# Designing a minibinder against the copper chaperone PCu(A)C

The target is the copper chaperone PCu(A)C from Sphingomonadaceae.

Target sequence: MGVAAMALASCSPPKELSVDGAWVRLGAVTGRPAAAYFTVHGGPTPATLISATTDVAIRSEMHETMDKGGMSTMTPLAKVEIPANTDVAFAPGGRHVMLFDMNSGIKPADRVTLTFAFADGTRIINNATVVAAGTPVGK

Starting binder: DEEEYEKAFKKISKDFLELLDEGNINLSKDDYRKLMFLFEELFNRYYIEGGLSKEELKERMKKIIKAFQ

A model of the two together, with the target as the first chain:
């Protein structure tokens, strides 16, 4: 007499525009910019990310680091297009949000709030985990 | 550990600032912050990820300064 294992069938809900995996890496020196990273998951229609902000930094800017022939440059991104059903990553060495003049009381392991604003007026709010400078990706 | 990271970062940062001074570039406050952000990304590739030799780091440090001229 064996106990039958019940297989749990799960259906993925319809994919909606969302953001997850948010984290902030502090600058290596007090007063240097921090960087925010995250993934935007496109919903059934295209979206346009206009800004990512936080109440613990005076200013934020979206940028992309490009590396061509060993020459890295940083290009400001006024907006980021999110194609339907497509993930758009903000990750080290690529797209990021620079956070200028972050509150000096923010320490590793703290959580800070990021607000993502889209062209259609949608706002998405995530908590991001703060990590120390030099923390490897995925920690 | 964090102390070793900071020590290494300060040492290499001194080299980077010397290269920047040799370039004699006038940078806005914002451009300086962006340049230092790029340097930090580069340092982390060298020190944390092991993806660059010290020679490659030095060459790339020169190139990012040149990109801001």
């Amino acid at each position: 007499m064996g106990v039958a294992a019940m297989a749990l069938a799960s259906c993925s809900p319809p994919k909606e525009l969302s953001v997850d995996g948010a984290w902030v890496r502090l600058g290596a020196v007090t007063g240097r910019p921090a960087a925010a990273y995250f993934t935007v998951h496109g919903g059934p229609t295209p979206a346009t990310l206009i800004s990512a902000t936080t109440d613990v930094a005076i200013r934020s800017e979206m940028h992309e680091t490009m590396d061509k022939g060993g020459m890295s440059t940083m290009t400001p991104l006024a907006k980021v297009e999110i194609p339907a059903n497509t993930d758009v990553a903000f990750a080290p060495g690529g797209r990021h949000v620079m956070l200028f003049d972050m509150n000096s009381g923010i320490k590793p392991a703290d959580r800070v709030t990021l607000t993502f604003a889209f062209a259609d007026g949608t706002r998405i709010i995530n908590n991001a985990t703060v990590v120390a400078a030099g923390t490897p990706v995925g920690k | 550990d964090e102390e070793e990271y900071e020590k290494a970062f300060k040492k290499i940062s001194k080299d980077f600032l010397e290269l920047l001074d040799e370039g004699n570039i006038n940078l806005s406050k914002d451009d300086y912050r962006k340049l230092m952000f790029l340097f930090e990304e580069l340092f982390n590739r060298y020190y944390i990820e092991g993806g660059l030799s010290k020679e490659e780091l030095k060459e790339r440090m020169k190139k990012i300064i040149k990109a801001f001229q």

All structures and outcomes here are computed predictions, with no experimental confirmation.

## The strand surface and its flanking loops

Step 1 is Lys34→Tyr in binder helix 2, where the lysine forms a salt bridge with target Glu61 and rests on Met74 and Met98. The edit is expected to enhance affinity and becomes the baseline, the design that later edits build on. Tyrosine hydrogen-bonds to target Glu61, keeps both methionines and adds packing on Glu61, His63 and Phe100. Its ring probably covers this largely hydrophobic surface better while still offering the glutamate a polar partner.

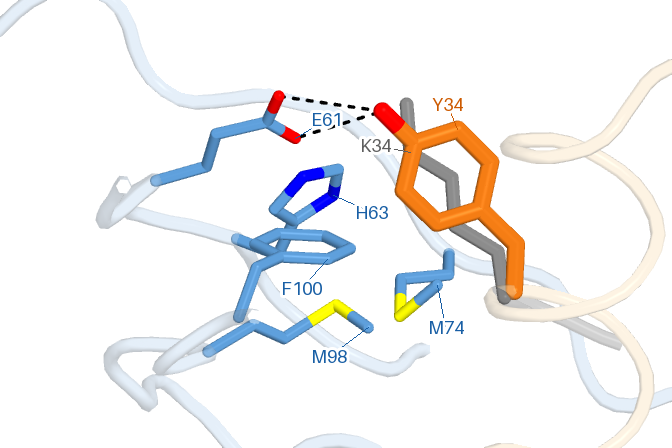
Lys34→Tyr, with the old side chain gray, the new one orange, and target Glu61, His63, Met74, Met98 and Phe100 blue. Only one of the repeated predictions is pictured each time, with dashes for its possible hydrogen bonds; the discussion ignores those that don't recur across predictions.

Step 2, Tyr5→Thr, replaces a helix 1 ring lying against target loop residues Ala133 and Gly134. This is expected to reduce affinity, so Tyr5 stays. Threonine makes no lasting contact and is probably too short to reach the loop.

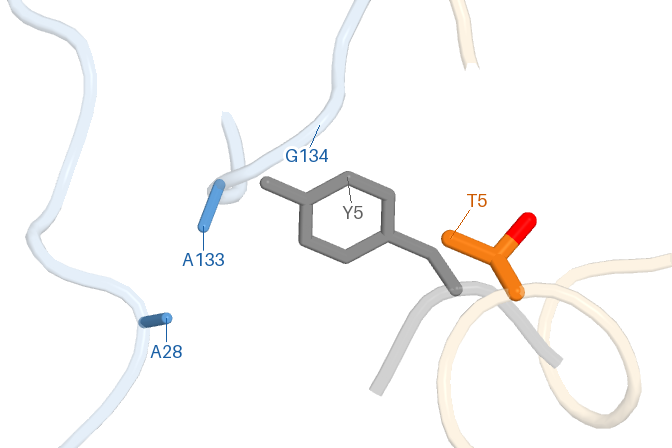
Tyr5→Thr beside target Ala28, Ala133 and Gly134.

Step 3 tries Tyr5→Asn at the same contact. Affinity is expected to fall sharply, and the edit is dropped. Asparagine only grazes target Gly134. Both replacements suggest that this loop, with so little side-chain bulk of its own, needs a broad surface laid against it.

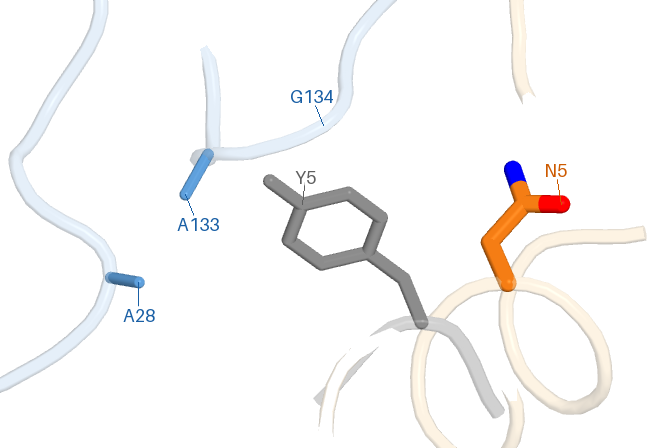
Tyr5→Asn beside target Ala28, Ala133 and Gly134.

Step 4 is Arg33→Phe in helix 2. The arginine lies on target Pro33 and Phe100 and pairs with Asp101, but sits near the positive Arg59. Predicted affinity is about unchanged, and the baseline stands. Phenylalanine keeps the packing, so losing the salt bridge may be offset by removing the repulsion.

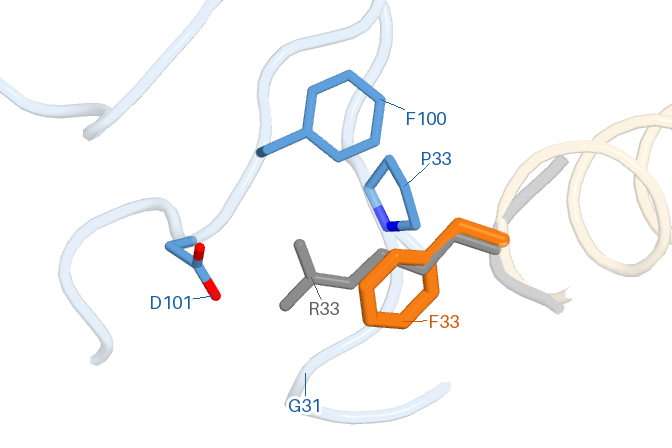
Arg33→Phe with target Pro33, Phe100 and Asp101.

Step 5 combines Asp15→Glu/Asp30→Asn/Arg33→Asp/Tyr34→Lys. Binder Asp15 in helix 1 has no stable contact, Asp30 in helix 2 pairs with target Arg59, and binder Arg33 and Tyr34 sit as described above. The set is expected to reduce affinity and is discarded. Glu15 stays free, Asn30 hydrogen-bonds to target Arg59, Asp33 touches only target Pro33, and Lys34 lacks the contacts with target Glu61 and Phe100. Undoing step 1 plausibly contributes, though its share isn't isolated.

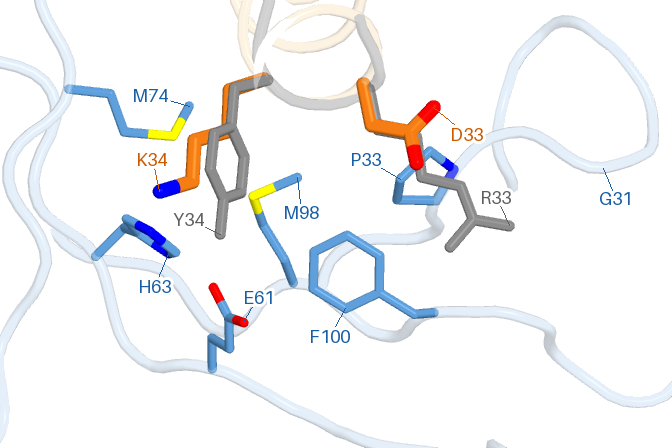
Tyr34→Lys and Arg33→Asp with target Pro33, Glu61, His63, Met74, Met98 and Phe100.

Step 6, Asp30→Tyr, replaces the aspartate that pairs with target Arg59 close to the like-charged Glu61. Reduced affinity is expected, so Asp30 remains. The tyrosine finds no steady partner, and binder Arg33 loses its bridge to target Asp101. The attraction to Arg59 seems to outweigh the nearby repulsion.

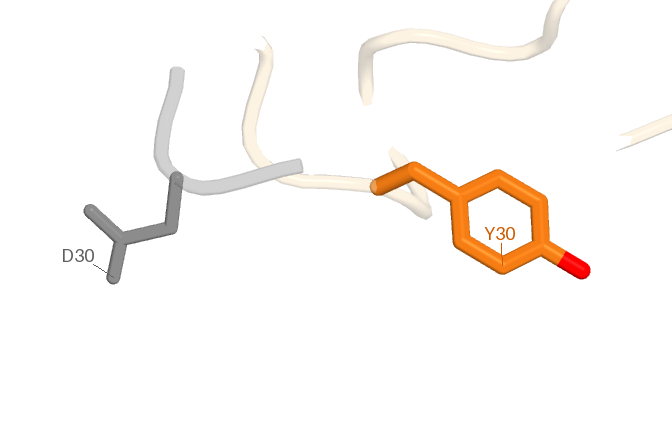
Asp30→Tyr, with the old binder overlaid on the new pose.

## Around target Met74 and Gly134

Step 7 is Leu38→Gln in helix 2, where leucine lies along target strand residues Ser72, Thr73 and Met74. It is expected to enhance affinity and joins the baseline. Glutamine retains only the Met74 packing, so the contacts don't explain the gain.

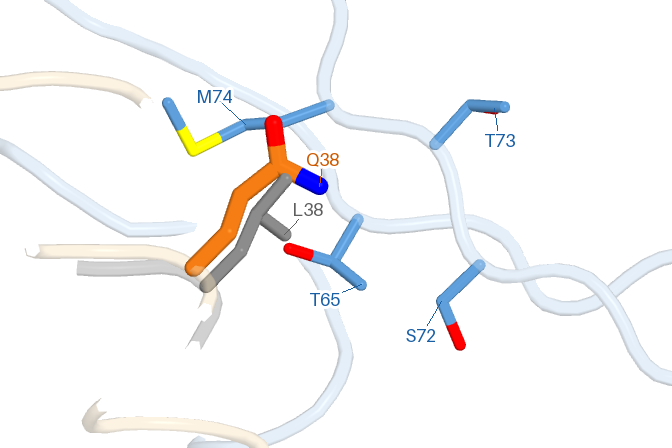
Leu38→Gln with target Thr65, Ser72, Thr73 and Met74.

Step 8 brings Glu2→Gln/Ile48→Leu. Glu2 in helix 1 just brushes target Ala132, while Ile48 in helix 2 rests on target Gly134 and Pro136. Together they are expected to enhance affinity, and both carry forward. Gln2 hydrogen-bonds to the backbone of target Ala133, and Leu48 keeps the isoleucine's partners. The new bond, a better leucine fit or both could be responsible.

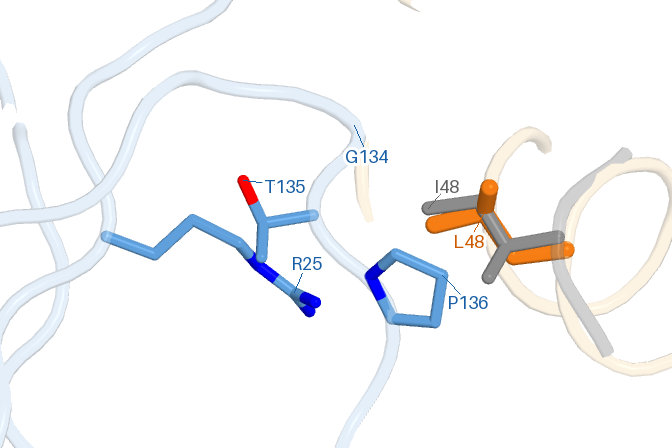
Ile48→Leu with target Arg25, Gly134, Thr135 and Pro136.

## The target's Ala28 loop and neighboring strands

Step 9 tests Arg33→Asp alone, replacing the arginine that contacts target Pro33, Phe100 and Asp101. Affinity is expected to hold about level, leaving the baseline as it is. Only the Pro33 contact survives. As with phenylalanine, relief from repulsion by target Arg59 may balance the losses.

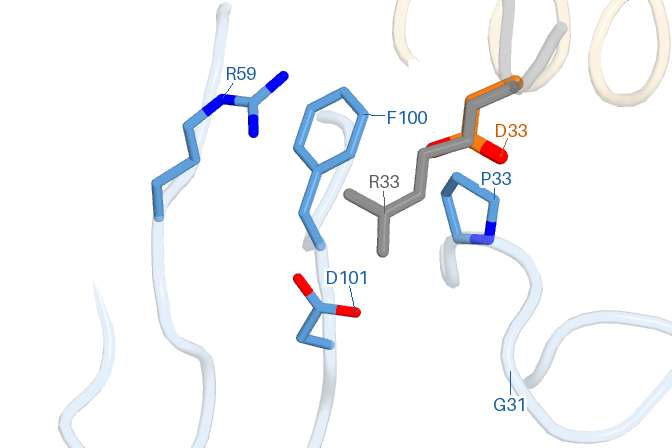
Arg33→Asp with target Pro33, Arg59, Phe100 and Asp101.

Step 10 is Arg33→Asp/Glu40→Arg. Besides that same arginine, it replaces a helix 2 glutamate that nestles against target Gly27 and Ala28 and hydrogen-bonds to the Ala28 backbone. The pair is expected to reduce affinity greatly and is not kept. Asp33 touches target Pro33 and pairs with Arg32, while binder Arg40 bonds to the Pro33 backbone and leaves the glutamate's partners. Since Arg33→Asp alone is neutral, Glu40→Arg is the likely cause: arginine's side chain cannot replace a carboxylate as a hydrogen-bond acceptor.

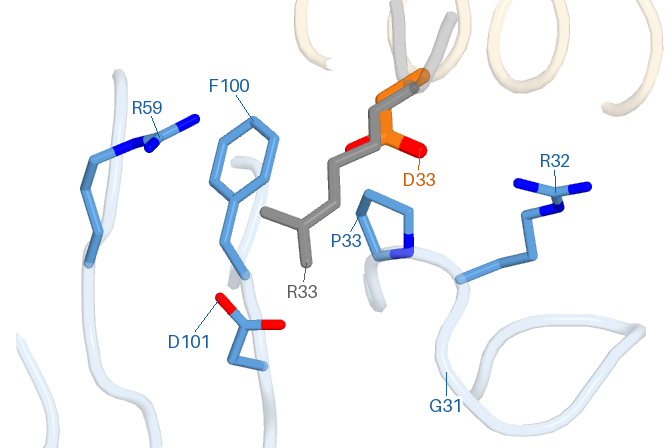
Arg33→Asp with target Arg32, Pro33, Arg59, Phe100 and Asp101.

Step 11 makes Tyr5→Phe/Phe9→Asn/Gln38→Phe/Arg60→Pro. Tyr5 covers target Ala133 and Gly134, Phe9 in helix 1 covers target Ala28 and Val29, and Gln38 meets target Met74. Binder Arg60 in helix 3 pairs with target Asp67 and both packs against and hydrogen-bonds to Gly70. A large reduction in affinity is expected, and all four are dropped.

Phe5 keeps the tyrosine's packing, and Phe38 spans target Ser72 to Met74. Asn9 stays on target Ala28 but trades Val29 for a hydrogen bond to Arg32. Binder Pro60 has no lasting contact. Proline can also disrupt a helix, making it a suspect, but no edit is isolated here.

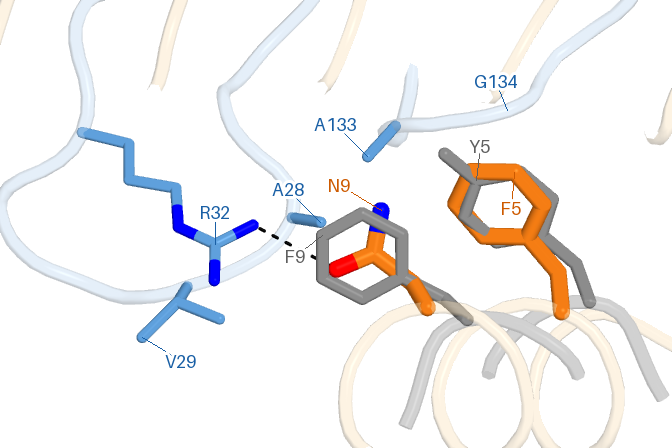
Tyr5→Phe and Phe9→Asn with target Ala28, Val29, Arg32, Ala133 and Gly134.

Step 12 is Tyr5→Phe/Arg33→Ile/Phe37→Arg/Arg45→Lys. Tyr5 and Arg33 start with the contacts already described. In helix 2, Phe37 sits on target Ala35, Met74, His96 and Met98, and Arg45 pairs with target Asp67. This set is expected to reduce affinity severely, so the baseline stays. No reliable binding pose emerges, leaving no new contacts to read. Putting a charge on Phe37's mostly hydrophobic patch is a plausible but unproven cause.

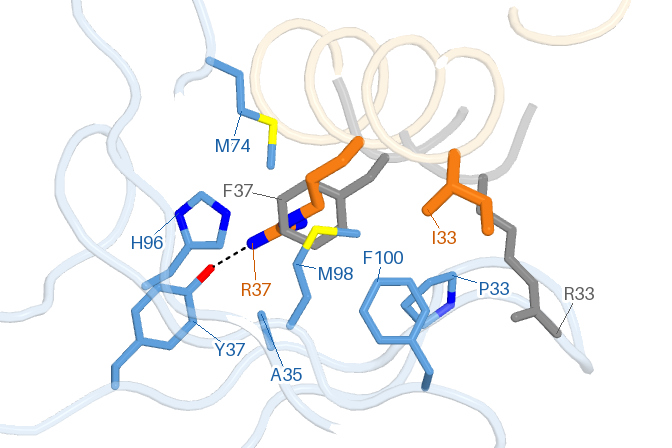
Phe37→Arg and Arg33→Ile with target Pro33, Ala35, Tyr37, Met74, His96, Met98 and Phe100.

## The rim of the interface

Step 13, Gln2→Tyr, replaces the side chain bonded to the backbone of target Ala133. Little change in affinity is expected, and Gln2 stays. Tyrosine leans on Ala133 instead, perhaps exchanging the hydrogen bond for packing of similar value.

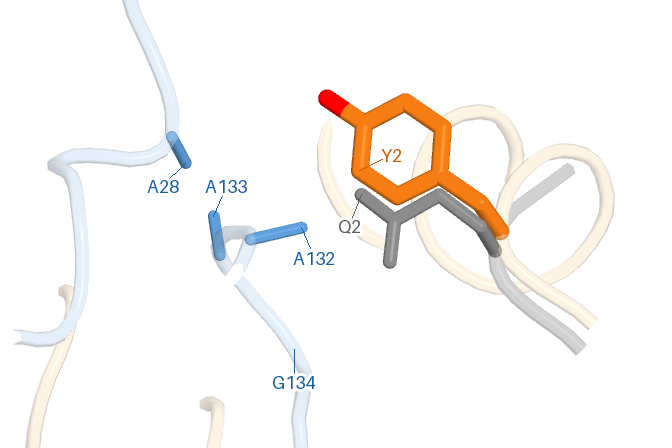
Gln2→Tyr with target Ala28, Ala132, Ala133 and Gly134.

Step 14 is Arg60→Tyr, at helix 3's link to target Asp67 and Gly70. It is expected to reduce affinity greatly and is discarded. The binder adopts a different pose, with Tyr60 against target Val29. This suggests that the arginine's charge and reach help orient the whole binder, which also fits the proline result in step 11.

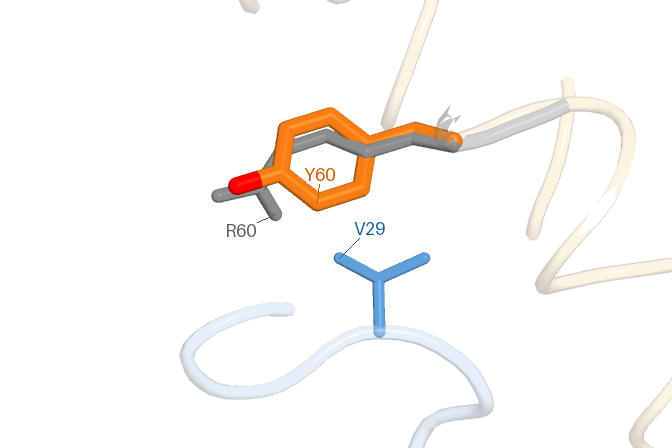
Arg60→Tyr with target Val29, the old binder overlaid on the new pose.

Step 15, Lys63→His, changes a helix 3 residue that only skims target Gly70 and Met71. Predicted affinity stays much the same, so lysine remains. Histidine settles against Met71, apparently too peripheral a contact to matter much.

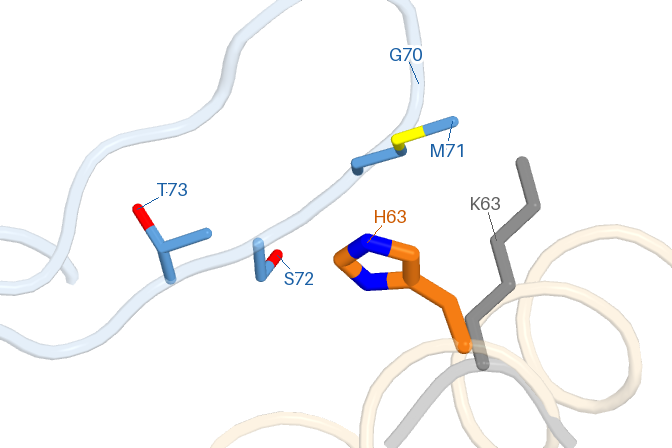
Lys63→His with target Gly70, Met71, Ser72 and Thr73.

Step 16 combines Glu6→Leu/Ser13→Glu/Arg33→Asp/Ile64→Leu. In the baseline, Glu6 and Ser13 in helix 1 and Ile64 in helix 3 lack stable contacts, while Arg33 meets target Pro33, Phe100 and Asp101. The combination is expected to enhance affinity and becomes the baseline.

Leu6 packs against target Ala28, Glu13 forms a salt bridge with target Arg32, and binder Arg45 gains a hydrogen bond to target Ser72. Asp33 keeps only target Pro33, and Leu64 remains unengaged. With Arg33→Asp neutral alone, the new helix 1 contacts are an appealing explanation, though neither is tested separately.

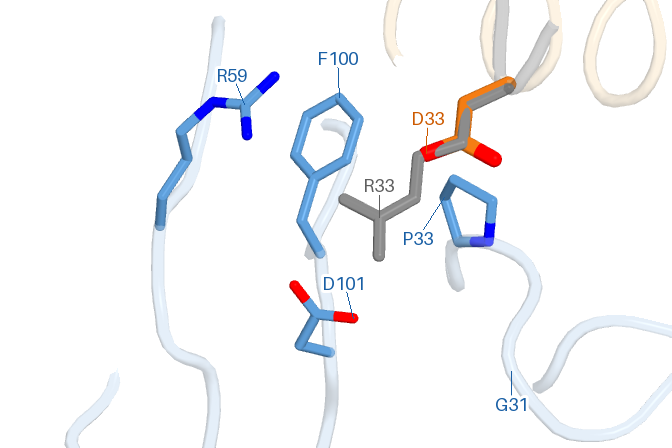
Arg33→Asp with target Gly31, Pro33, Arg59, Phe100 and Asp101.

## The interface as a whole

The best design comes from step 16. It is expected to enhance affinity greatly over the start, and its interface is predicted with confidence. It carries Glu2→Gln/Glu6→Leu/Ser13→Glu/Arg33→Asp/Lys34→Tyr/Leu38→Gln/Ile48→Leu/Ile64→Leu.

Final binder: DQEEYLKAFKKIEKDFLELLDEGNINLSKDDYDYLMFQFEELFNRYYLEGGLSKEELKERMKKLIKAFQ

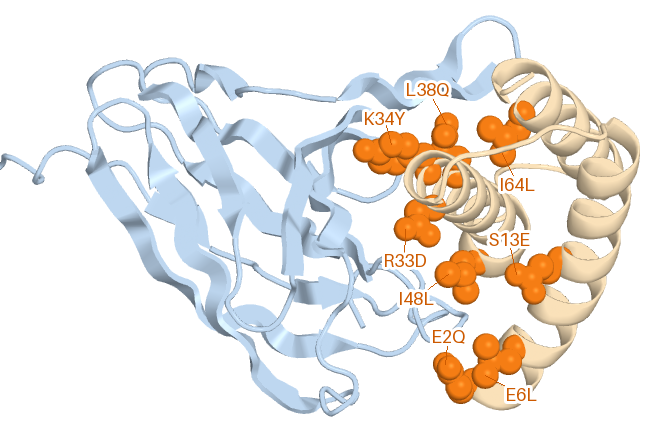
The final complex, with the target pale blue, the binder pale orange and side chains that differ from the start as orange spheres.

The predictions favor an aromatic center, with binder Tyr34 and Phe37 over target Met74 and Met98, and Gln38 rather than leucine alongside. They favor broad or hydrophobic side chains against the target's small loop residues: binder Tyr5 and Leu48 at target Gly134, and binder Leu6 and Phe9 at target Ala28. Around these, the favored design places Glu40 at the target Ala28 backbone, Asp30 and Glu13 opposite target Arg59 and Arg32, and Arg45 and Arg60 opposite target Asp67. Support for binder positions 6, 9, 13, 37, 45 and 48 comes only from contacts and combined edits.

Binder positions 2, 33 and 63 tolerate the single replacements tried. The predictions argue against small polar residues at 5, tyrosine in place of the charges at 30 or 60, charge reversal at 40 and, less certainly, a charge at 37 or proline at 60.